Client: A proline in a loop, flanked by greasy residues, sits in the middle of this site. The target is a HEPN domain-containing protein from Desulfovibrionaceae, and the binder is an antibody Fv.

Target sequence: MNTVPALLVKAADSLRAARLLASEGHFDFAMSRAYFIMHYVAEAFLLTQKLDVHDPEGVVDAFGQRFAYTSVLPPVFHRWLVEAEGLRNKADFETDTGLTPEIVAEQIDRARAFMHLAREELSEATK

Starting Fv: VH: QVQLVQSGAEVKKPGASVKVSCKAFGYTFTSGFTHWVRQAPGQGLEWVGWIHPLVGETNYAQKFQGRVTMTRDTSISTAYMELSRLRSDDTAVYYCARRIGLTNRFDIWGQGTMVTVSS VL: DIQMTQSPSSVSASVGDRVTIACRASESISNYLNWYQQRPGKAPQLLIYAASSLQSGVPSRFSGSGSGTDFTLTINSLQPEDFATYYCQQVQGLPLTFGGGTKLEIK

Predicted starting complex, target first:
Amino acid sequence: MNTVPALLVKAADSLRAARLLASEGHFDFAMSRAYFIMHYVAEAFLLTQKLDVHDPEGVVDAFGQRFAYTSVLPPVFHRWLVEAEGLRNKADFETDTGLTPEIVAEQIDRARAFMHLAREELSEATK
Amino acid sequence: QVQLVQSGAEVKKPGASVKVSCKAFGYTFTSGFTHWVRQAPGQGLEWVGWIHPLVGETNYAQKFQGRVTMTRDTSISTAYMELSRLRSDDTAVYYCARRIGLTNRFDIWGQGTMVTVSS
Amino acid sequence: DIQMTQSPSSVSASVGDRVTIACRASESISNYLNWYQQRPGKAPQLLIYAASSLQSGVPSRFSGSGSGTDFTLTINSLQPEDFATYYCQQVQGLPLTFGGGTKLEIK
């Protein structure tokens, strides 16, 4: 069973992995990890709603329905999640992705912001 | 103690602008939305919009689109609401309120700022 | 936009009475409904959130019920400090909207 704290630890580990991969020039791999930082954060929010969803399409859709449309969270995080999922598909399944260091760095920065949001918003739920 | 402290009353002429400040004390300013709500004399409550201080994203009620701008300065834990092209029917007390967490509740309100628009 | 209709617009009651205030949404808002108390010259104060959950520090004589479109605030055994205006607020969707208010006056 996943828990909110365990998902946030996995997001933090994924951030460290993404930065390492980017520093070594592995931008496709770093992009895949950047998406999964956001994915684990979104799963943590969904668990507070007793939703146990794990696949990328399901997580992205459920997060949008429960948190973005209602403005429970800033809607920009859903837009960022959608964009990152598209870039992850490109990174994972295309051989010439065109992913630049600048694109990957921005996605990592967005993922950090989403982790920070989760730490602020979910701190009350973990006491 | 957790509180929101707003700037003082303003008297403006029609066509002018007003900028109201809302300073947060005793909590992490970036941890939730700051909402703005107004109340005309003798009337009910009307939602103006929100800003989330973490990323600066805003949402405004359609009625205020194009006339309202919400900003923040996280270094001094302060939210701002600026309303332009003021009309006499903008005369109201303007409140800021904190929304913290996923419960969608306004648990802390500022004391209110009276804005009077008269010729 | 989701319209919130409160009734009655005013009510007169005595200390010790039970008062019920109604709030109706123009479409389903699940349990995304809050209640606020506003004393003259003061900012609103949160009483009830999520339709029925009591905010910390609010006396147990306040209670909320309902879901979907029909909601109620009940005040058991009115106290002198309860004479104020009460507002419901939906938080299901933007723009956030408030009911028109119910003024509770001493008889």

Consultant: That proline is P74. Target residues take no prefix, while H: and L: mark the binder's heavy and light chains, each numbered sequentially. Every structure and outcome we discuss is a model's prediction, with no experiment behind it. Each variant is compared with the parent, the best design so far.

Client: What happens with H:T28V in CDR-H1 plus H:L54D in CDR-H2?

Consultant: That variant is a far poorer predicted binder. In the parent, H:T28 only grazes E120, while H:L54 rests against F77, H116 and L117. The variant cannot be placed reliably. A carboxylate in that largely nonpolar patch is a plausible cause, but the two substitutions cannot be separated.

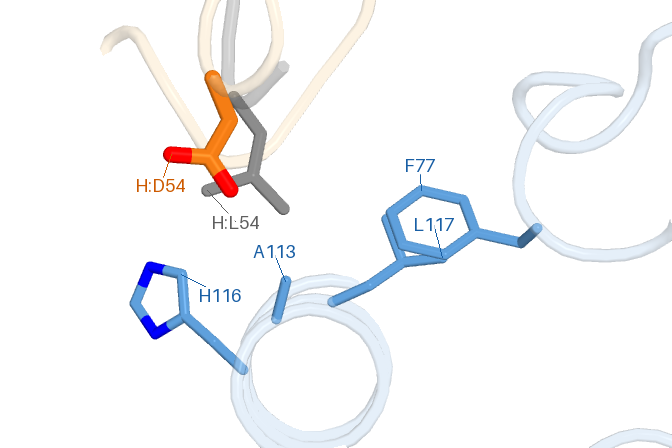
H:L54D, overlaid on the parent's pose near F77, H116 and L117, with the old side chain gray, the new one orange and target residues blue. These views use one predicted model apiece and draw its polar contacts as dashes; only those that persist from model to model count as bonds in the text.

Client: And H:E57R, in CDR-H2?

Consultant: The modelled interaction gets much weaker. H:E57 lies against P75 and V76, hydrogen-bonds to the V76 backbone and forms a salt bridge with R79. Arginine yields no dependable pose. It probably cannot replace that hydrogen bond, and it would bring a positive charge near R79.

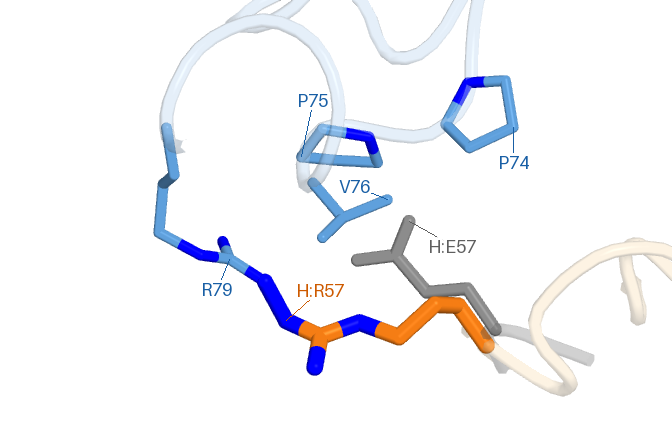
H:E57R beside P74, P75, V76 and R79.

Client: How about H:L102I in CDR-H3?

Consultant: It comes out behind in the prediction. H:L102 nestles among F45, F67, V72 and L73, whereas the variant's placement is uncertain. Isoleucine is just as greasy but branches closer to the backbone, which suggests that shape matters in this hollow.

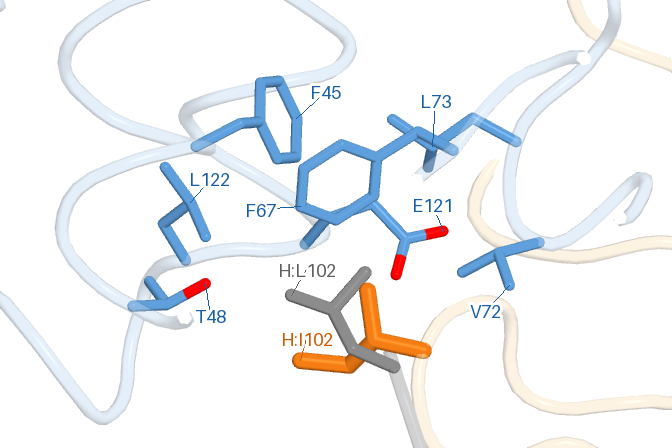
H:L102I among F45, F67, V72 and L73.

Client: What does H:T34I do in CDR-H1?

Consultant: It is predicted to boost binding greatly, and this variant becomes the parent. Neither side chain touches the target steadily. Elsewhere, H:L102 gains packing and a backbone hydrogen bond with E121 while leaving V72, and H:W50 loses S71. Isoleucine may improve packing inside the antibody and so adjust how the loops sit.

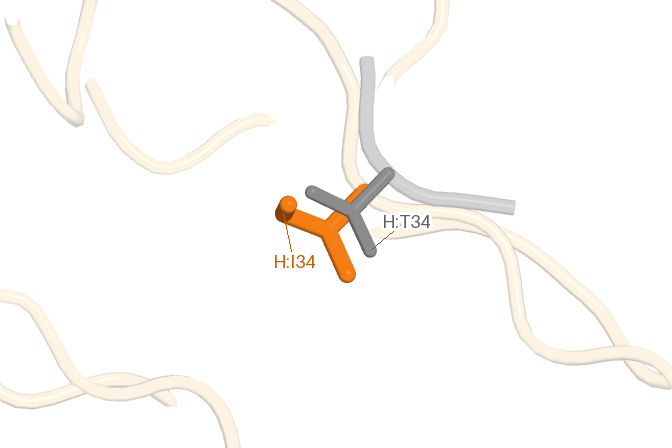
H:T34I, with no target residue close enough to draw.

Client: On that parent, how does H:E57W fare?

Consultant: It falls far behind in the prediction. The glutamate touches P74, P75 and V76 and keeps its hydrogen bond and salt bridge. With tryptophan, no credible complex emerges. A large ring offers more surface, but presumably cannot stand in for the carboxylate's polar contacts.

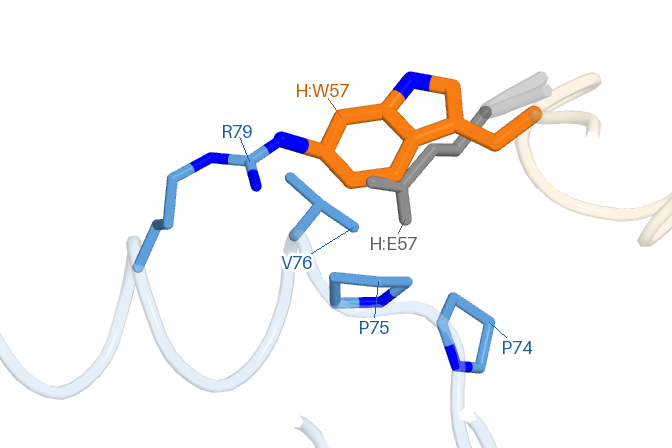
H:E57W near P74, P75, V76 and R79.

Client: What about H:F106L in CDR-H3?

Consultant: It is expected to reduce affinity. Neither residue makes a lasting target contact, yet the hydrogen bond from H:T30 to H116 disappears, as do those from the H:G101 and H:L102 backbones to E121. H:L102 regains V72. The phenylalanine likely props up the loop from behind.

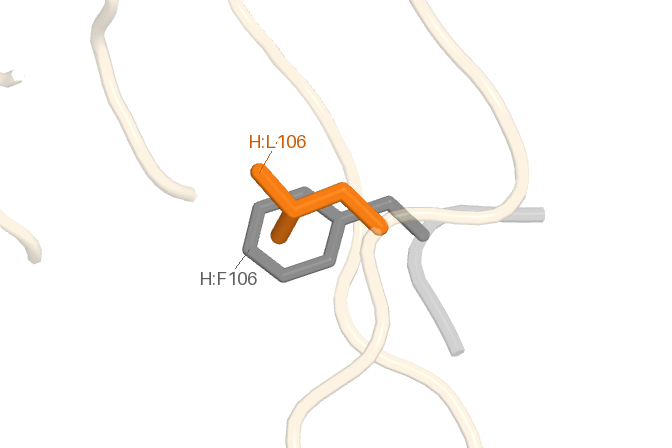
H:F106L, with no target residue within drawing range.

Client: And H:N104R, in the same loop?

Consultant: That gives a better predicted binder, so it is carried forward. The asparagine has no steady contact, while arginine reaches V72, and H:T28 slips off E120. No salt bridge appears, so the benefit may come from arginine's long hydrocarbon stem lying against the valine.

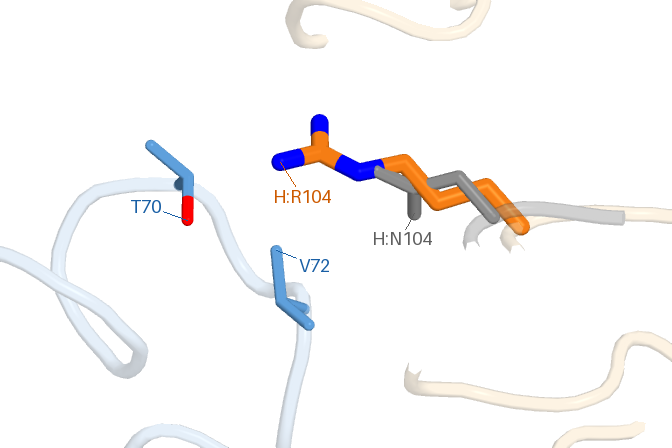
H:N104R next to T70 and V72.

Client: How does H:E57F compare?

Consultant: Predicted binding drops sharply. The parent's glutamate still engages P74 through V76 and R79, while the variant has no trustworthy pose. Phenylalanine can neither accept a conventional hydrogen bond nor pair with a charge, so its problem is probably the same as tryptophan's.

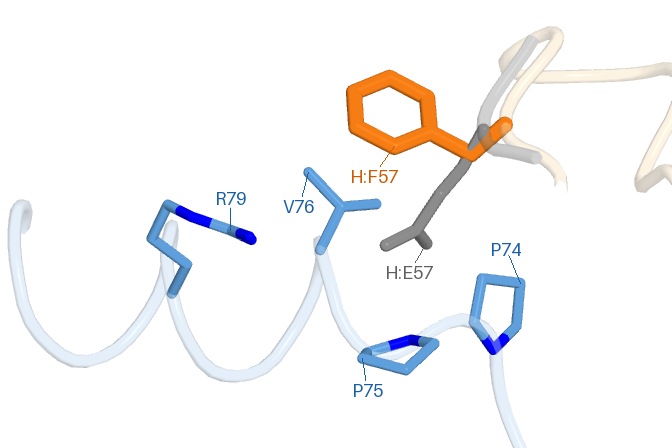
H:E57F alongside P74, P75, V76 and R79.

Client: Suppose H:R104S is combined with L:L94D in CDR-L3?

Consultant: Predicted binding is about unchanged, and the parent stays. Serine gives up the V72 contact, and H:R99 loses its hydrogen bond to the V72 backbone. Meanwhile L:D94 hydrogen-bonds to S71, which leucine only brushes, H:T28 returns to E120, and H:L102 reaches A125. Gains and losses may cancel.

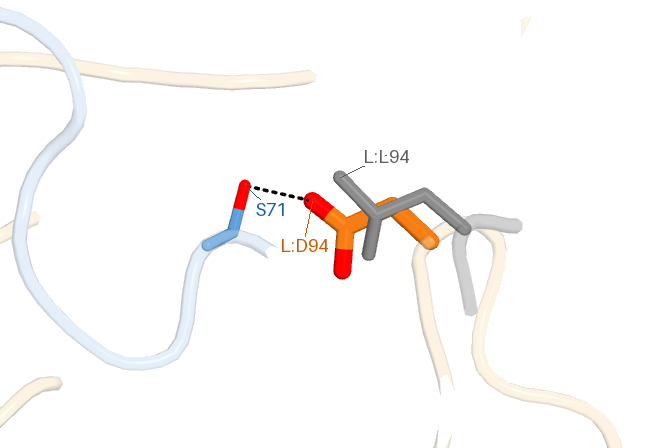
L:L94D beside S71.

Client: What of H:H52L in CDR-H2?

Consultant: It is expected to reduce affinity greatly. H:H52 sits against P74, and with leucine the model finds no convincing arrangement. Flat aromatic rings often pack well on proline, and a branched aliphatic chain may not reproduce that fit.

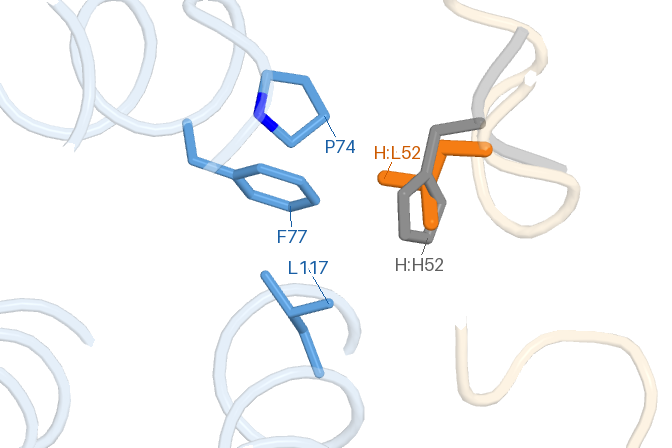
H:H52L with P74, F77 and L117.

Client: And H:R99M together with H:T103R, both in CDR-H3?

Consultant: The modelled interaction gets stronger, and both join the parent. H:R99 hydrogen-bonds to the backbone of S71 and V72, whereas methionine has no steady contact. H:T103 has none either, and its replacement just skims K127. H:T28 now meets E120, and L:L94 settles against S71. These contacts do not readily explain the gain, and neither substitution can take sole credit.

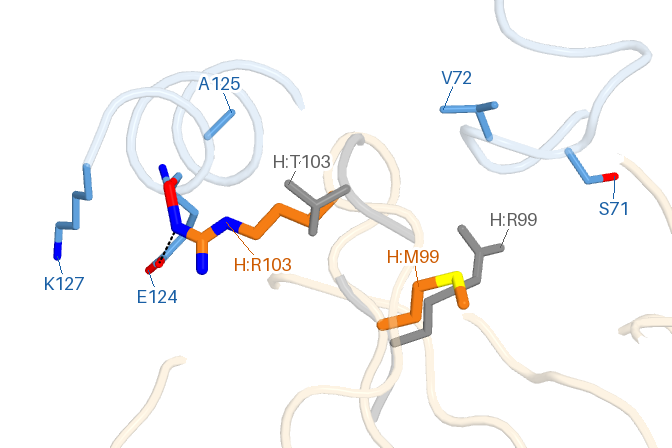
H:R99M and H:T103R near S71, V72 and K127.

Client: What follows from H:V55Y in CDR-H2?

Consultant: It makes a much poorer predicted binder. H:V55 fits against V76, F77 and W80, and the variant has no well-defined pose. Tyrosine is probably too large for a spot that a compact nonpolar side chain already fills.

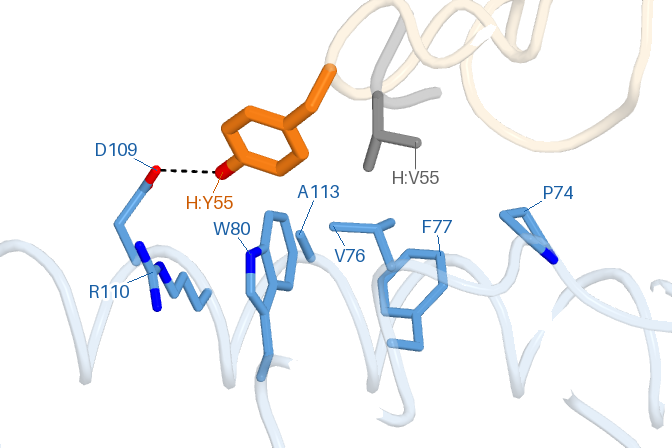
H:V55Y facing V76, F77 and W80.

Client: How does H:E57R behave on the current parent?

Consultant: Again it lands far behind in the prediction, without a reliable pose. Here H:E57 has no salt bridge to R79, but still touches P74 through V76 and hydrogen-bonds to the V76 backbone. That suggests the glutamate's value goes beyond pairing charges.

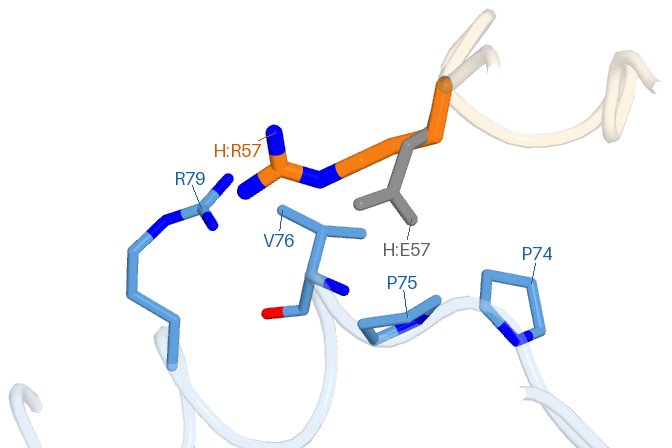
H:E57R, overlaid on the parent's pose by P74, P75, V76 and R79.

Client: What about H:L54N with L:L94Y?

Consultant: The pair is predicted to diminish binding. Asparagine exchanges leucine's packing on F77, H116 and L117 for a hydrogen bond to the A113 backbone, while tyrosine keeps the S71 contact. Lost nonpolar packing would fit the earlier H:L54D result too, though neither variant isolates that position.

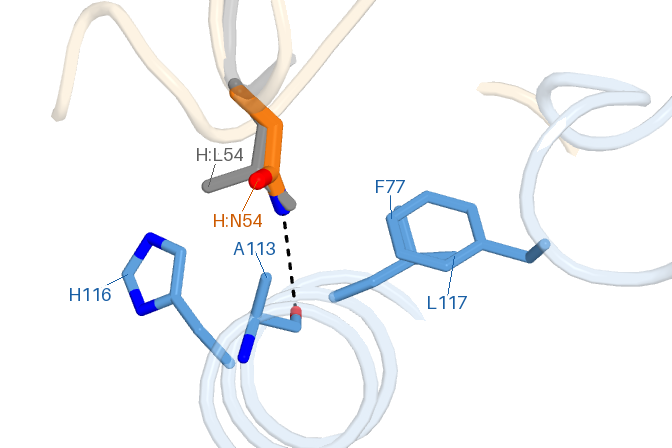
H:L54N near F77, A113, H116 and L117.

Client: And H:L102Y?

Consultant: The modelled interaction weakens greatly. Leucine packs against F45, F67 and E121, while tyrosine meets T48 instead. The backbone hydrogen bond to E121 survives, so the loss probably lies in side-chain fit, as it seems to with isoleucine.

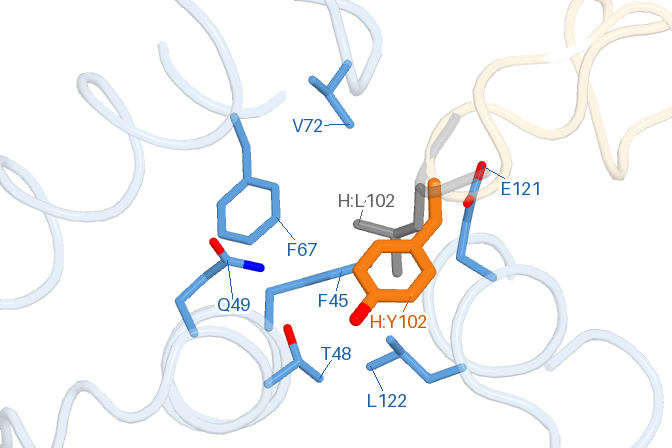
H:L102Y among F45, T48, F67 and E121.

Client: How does H:F33M in CDR-H1 turn out?

Consultant: It is a poorer predicted binder. H:F33 spans V72, L73 and P74, and methionine keeps only the latter two. A flexible chain likely covers this loop less well than a broad, rigid ring.

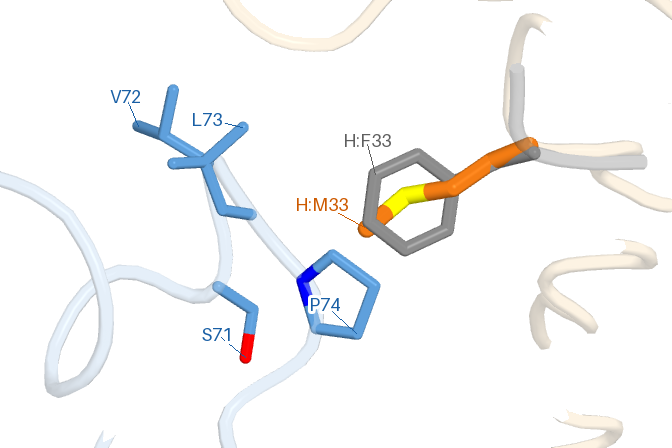
H:F33M against V72, L73 and P74.

Client: What does H:G101K do in CDR-H3?

Consultant: It is predicted to diminish binding severely. The H:G101 backbone hydrogen-bonds to E121, and the variant cannot be positioned with confidence. Lysine might seem a natural partner for that glutamate, but there may be no room for a side chain, or the loop may need glycine's unusual backbone angles.

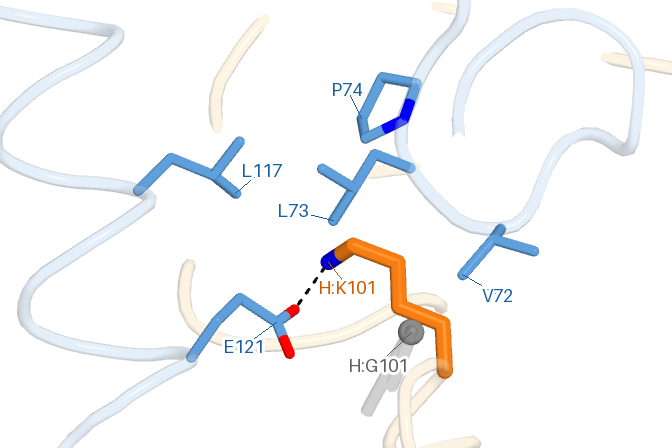
H:G101K near L73, P74, L117 and E121.

Client: Which design ranks highest overall?

Consultant: The one carrying H:T34I, H:R99M, H:T103R and H:N104R. It is a far better predicted binder than the start, and its interface is modelled with confidence.

Final Fv: VH: QVQLVQSGAEVKKPGASVKVSCKAFGYTFTSGFIHWVRQAPGQGLEWVGWIHPLVGETNYAQKFQGRVTMTRDTSISTAYMELSRLRSDDTAVYYCARMIGLRRRFDIWGQGTMVTVSS VL: DIQMTQSPSSVSASVGDRVTIACRASESISNYLNWYQQRPGKAPQLLIYAASSLQSGVPSRFSGSGSGTDFTLTINSLQPEDFATYYCQQVQGLPLTFGGGTKLEIK

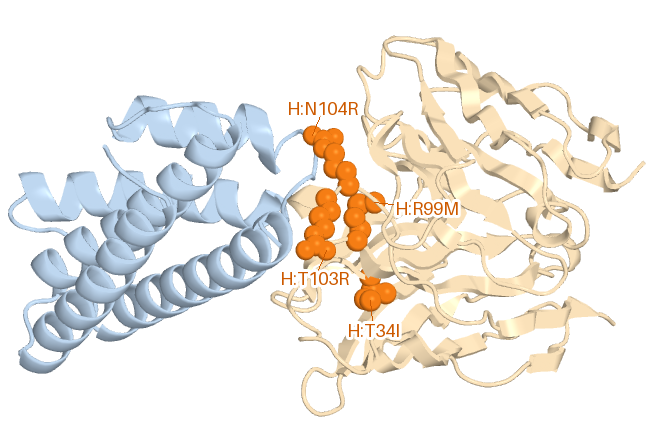
The whole final complex, with the target pale blue, the binder pale orange and side chains that differ from the start as orange spheres.

Client: So what does this target want from a binder?

Consultant: The predictions favor closely fitted, mostly nonpolar contacts, chiefly from the heavy chain. That means rings at H:F33 and H:H52 around P74, a compact H:V55 against V76, F77 and W80, and leucine at H:L102 against F45 and F67. Leucine also seems preferred at H:L54, beside F77 and L117, although that evidence comes from paired substitutions.

Among polar contacts, they favor H:E57 bonding to the V76 backbone, and the H:G101 and H:L102 backbones bonding to E121. Behind the interface, they favor H:I34 and H:F106, probably as loop supports. In CDR-H3 they also prefer H:R104, and H:M99 with H:R103 as a pair.

What they advise against is arginine or aromatics in place of H:E57, extra bulk at H:V55, H:G101 or H:L102, removing the rings around P74, and probably polar replacements for H:L54. Matching greasiness alone is not enough, since even isoleucine in place of H:L102 is expected to cost affinity.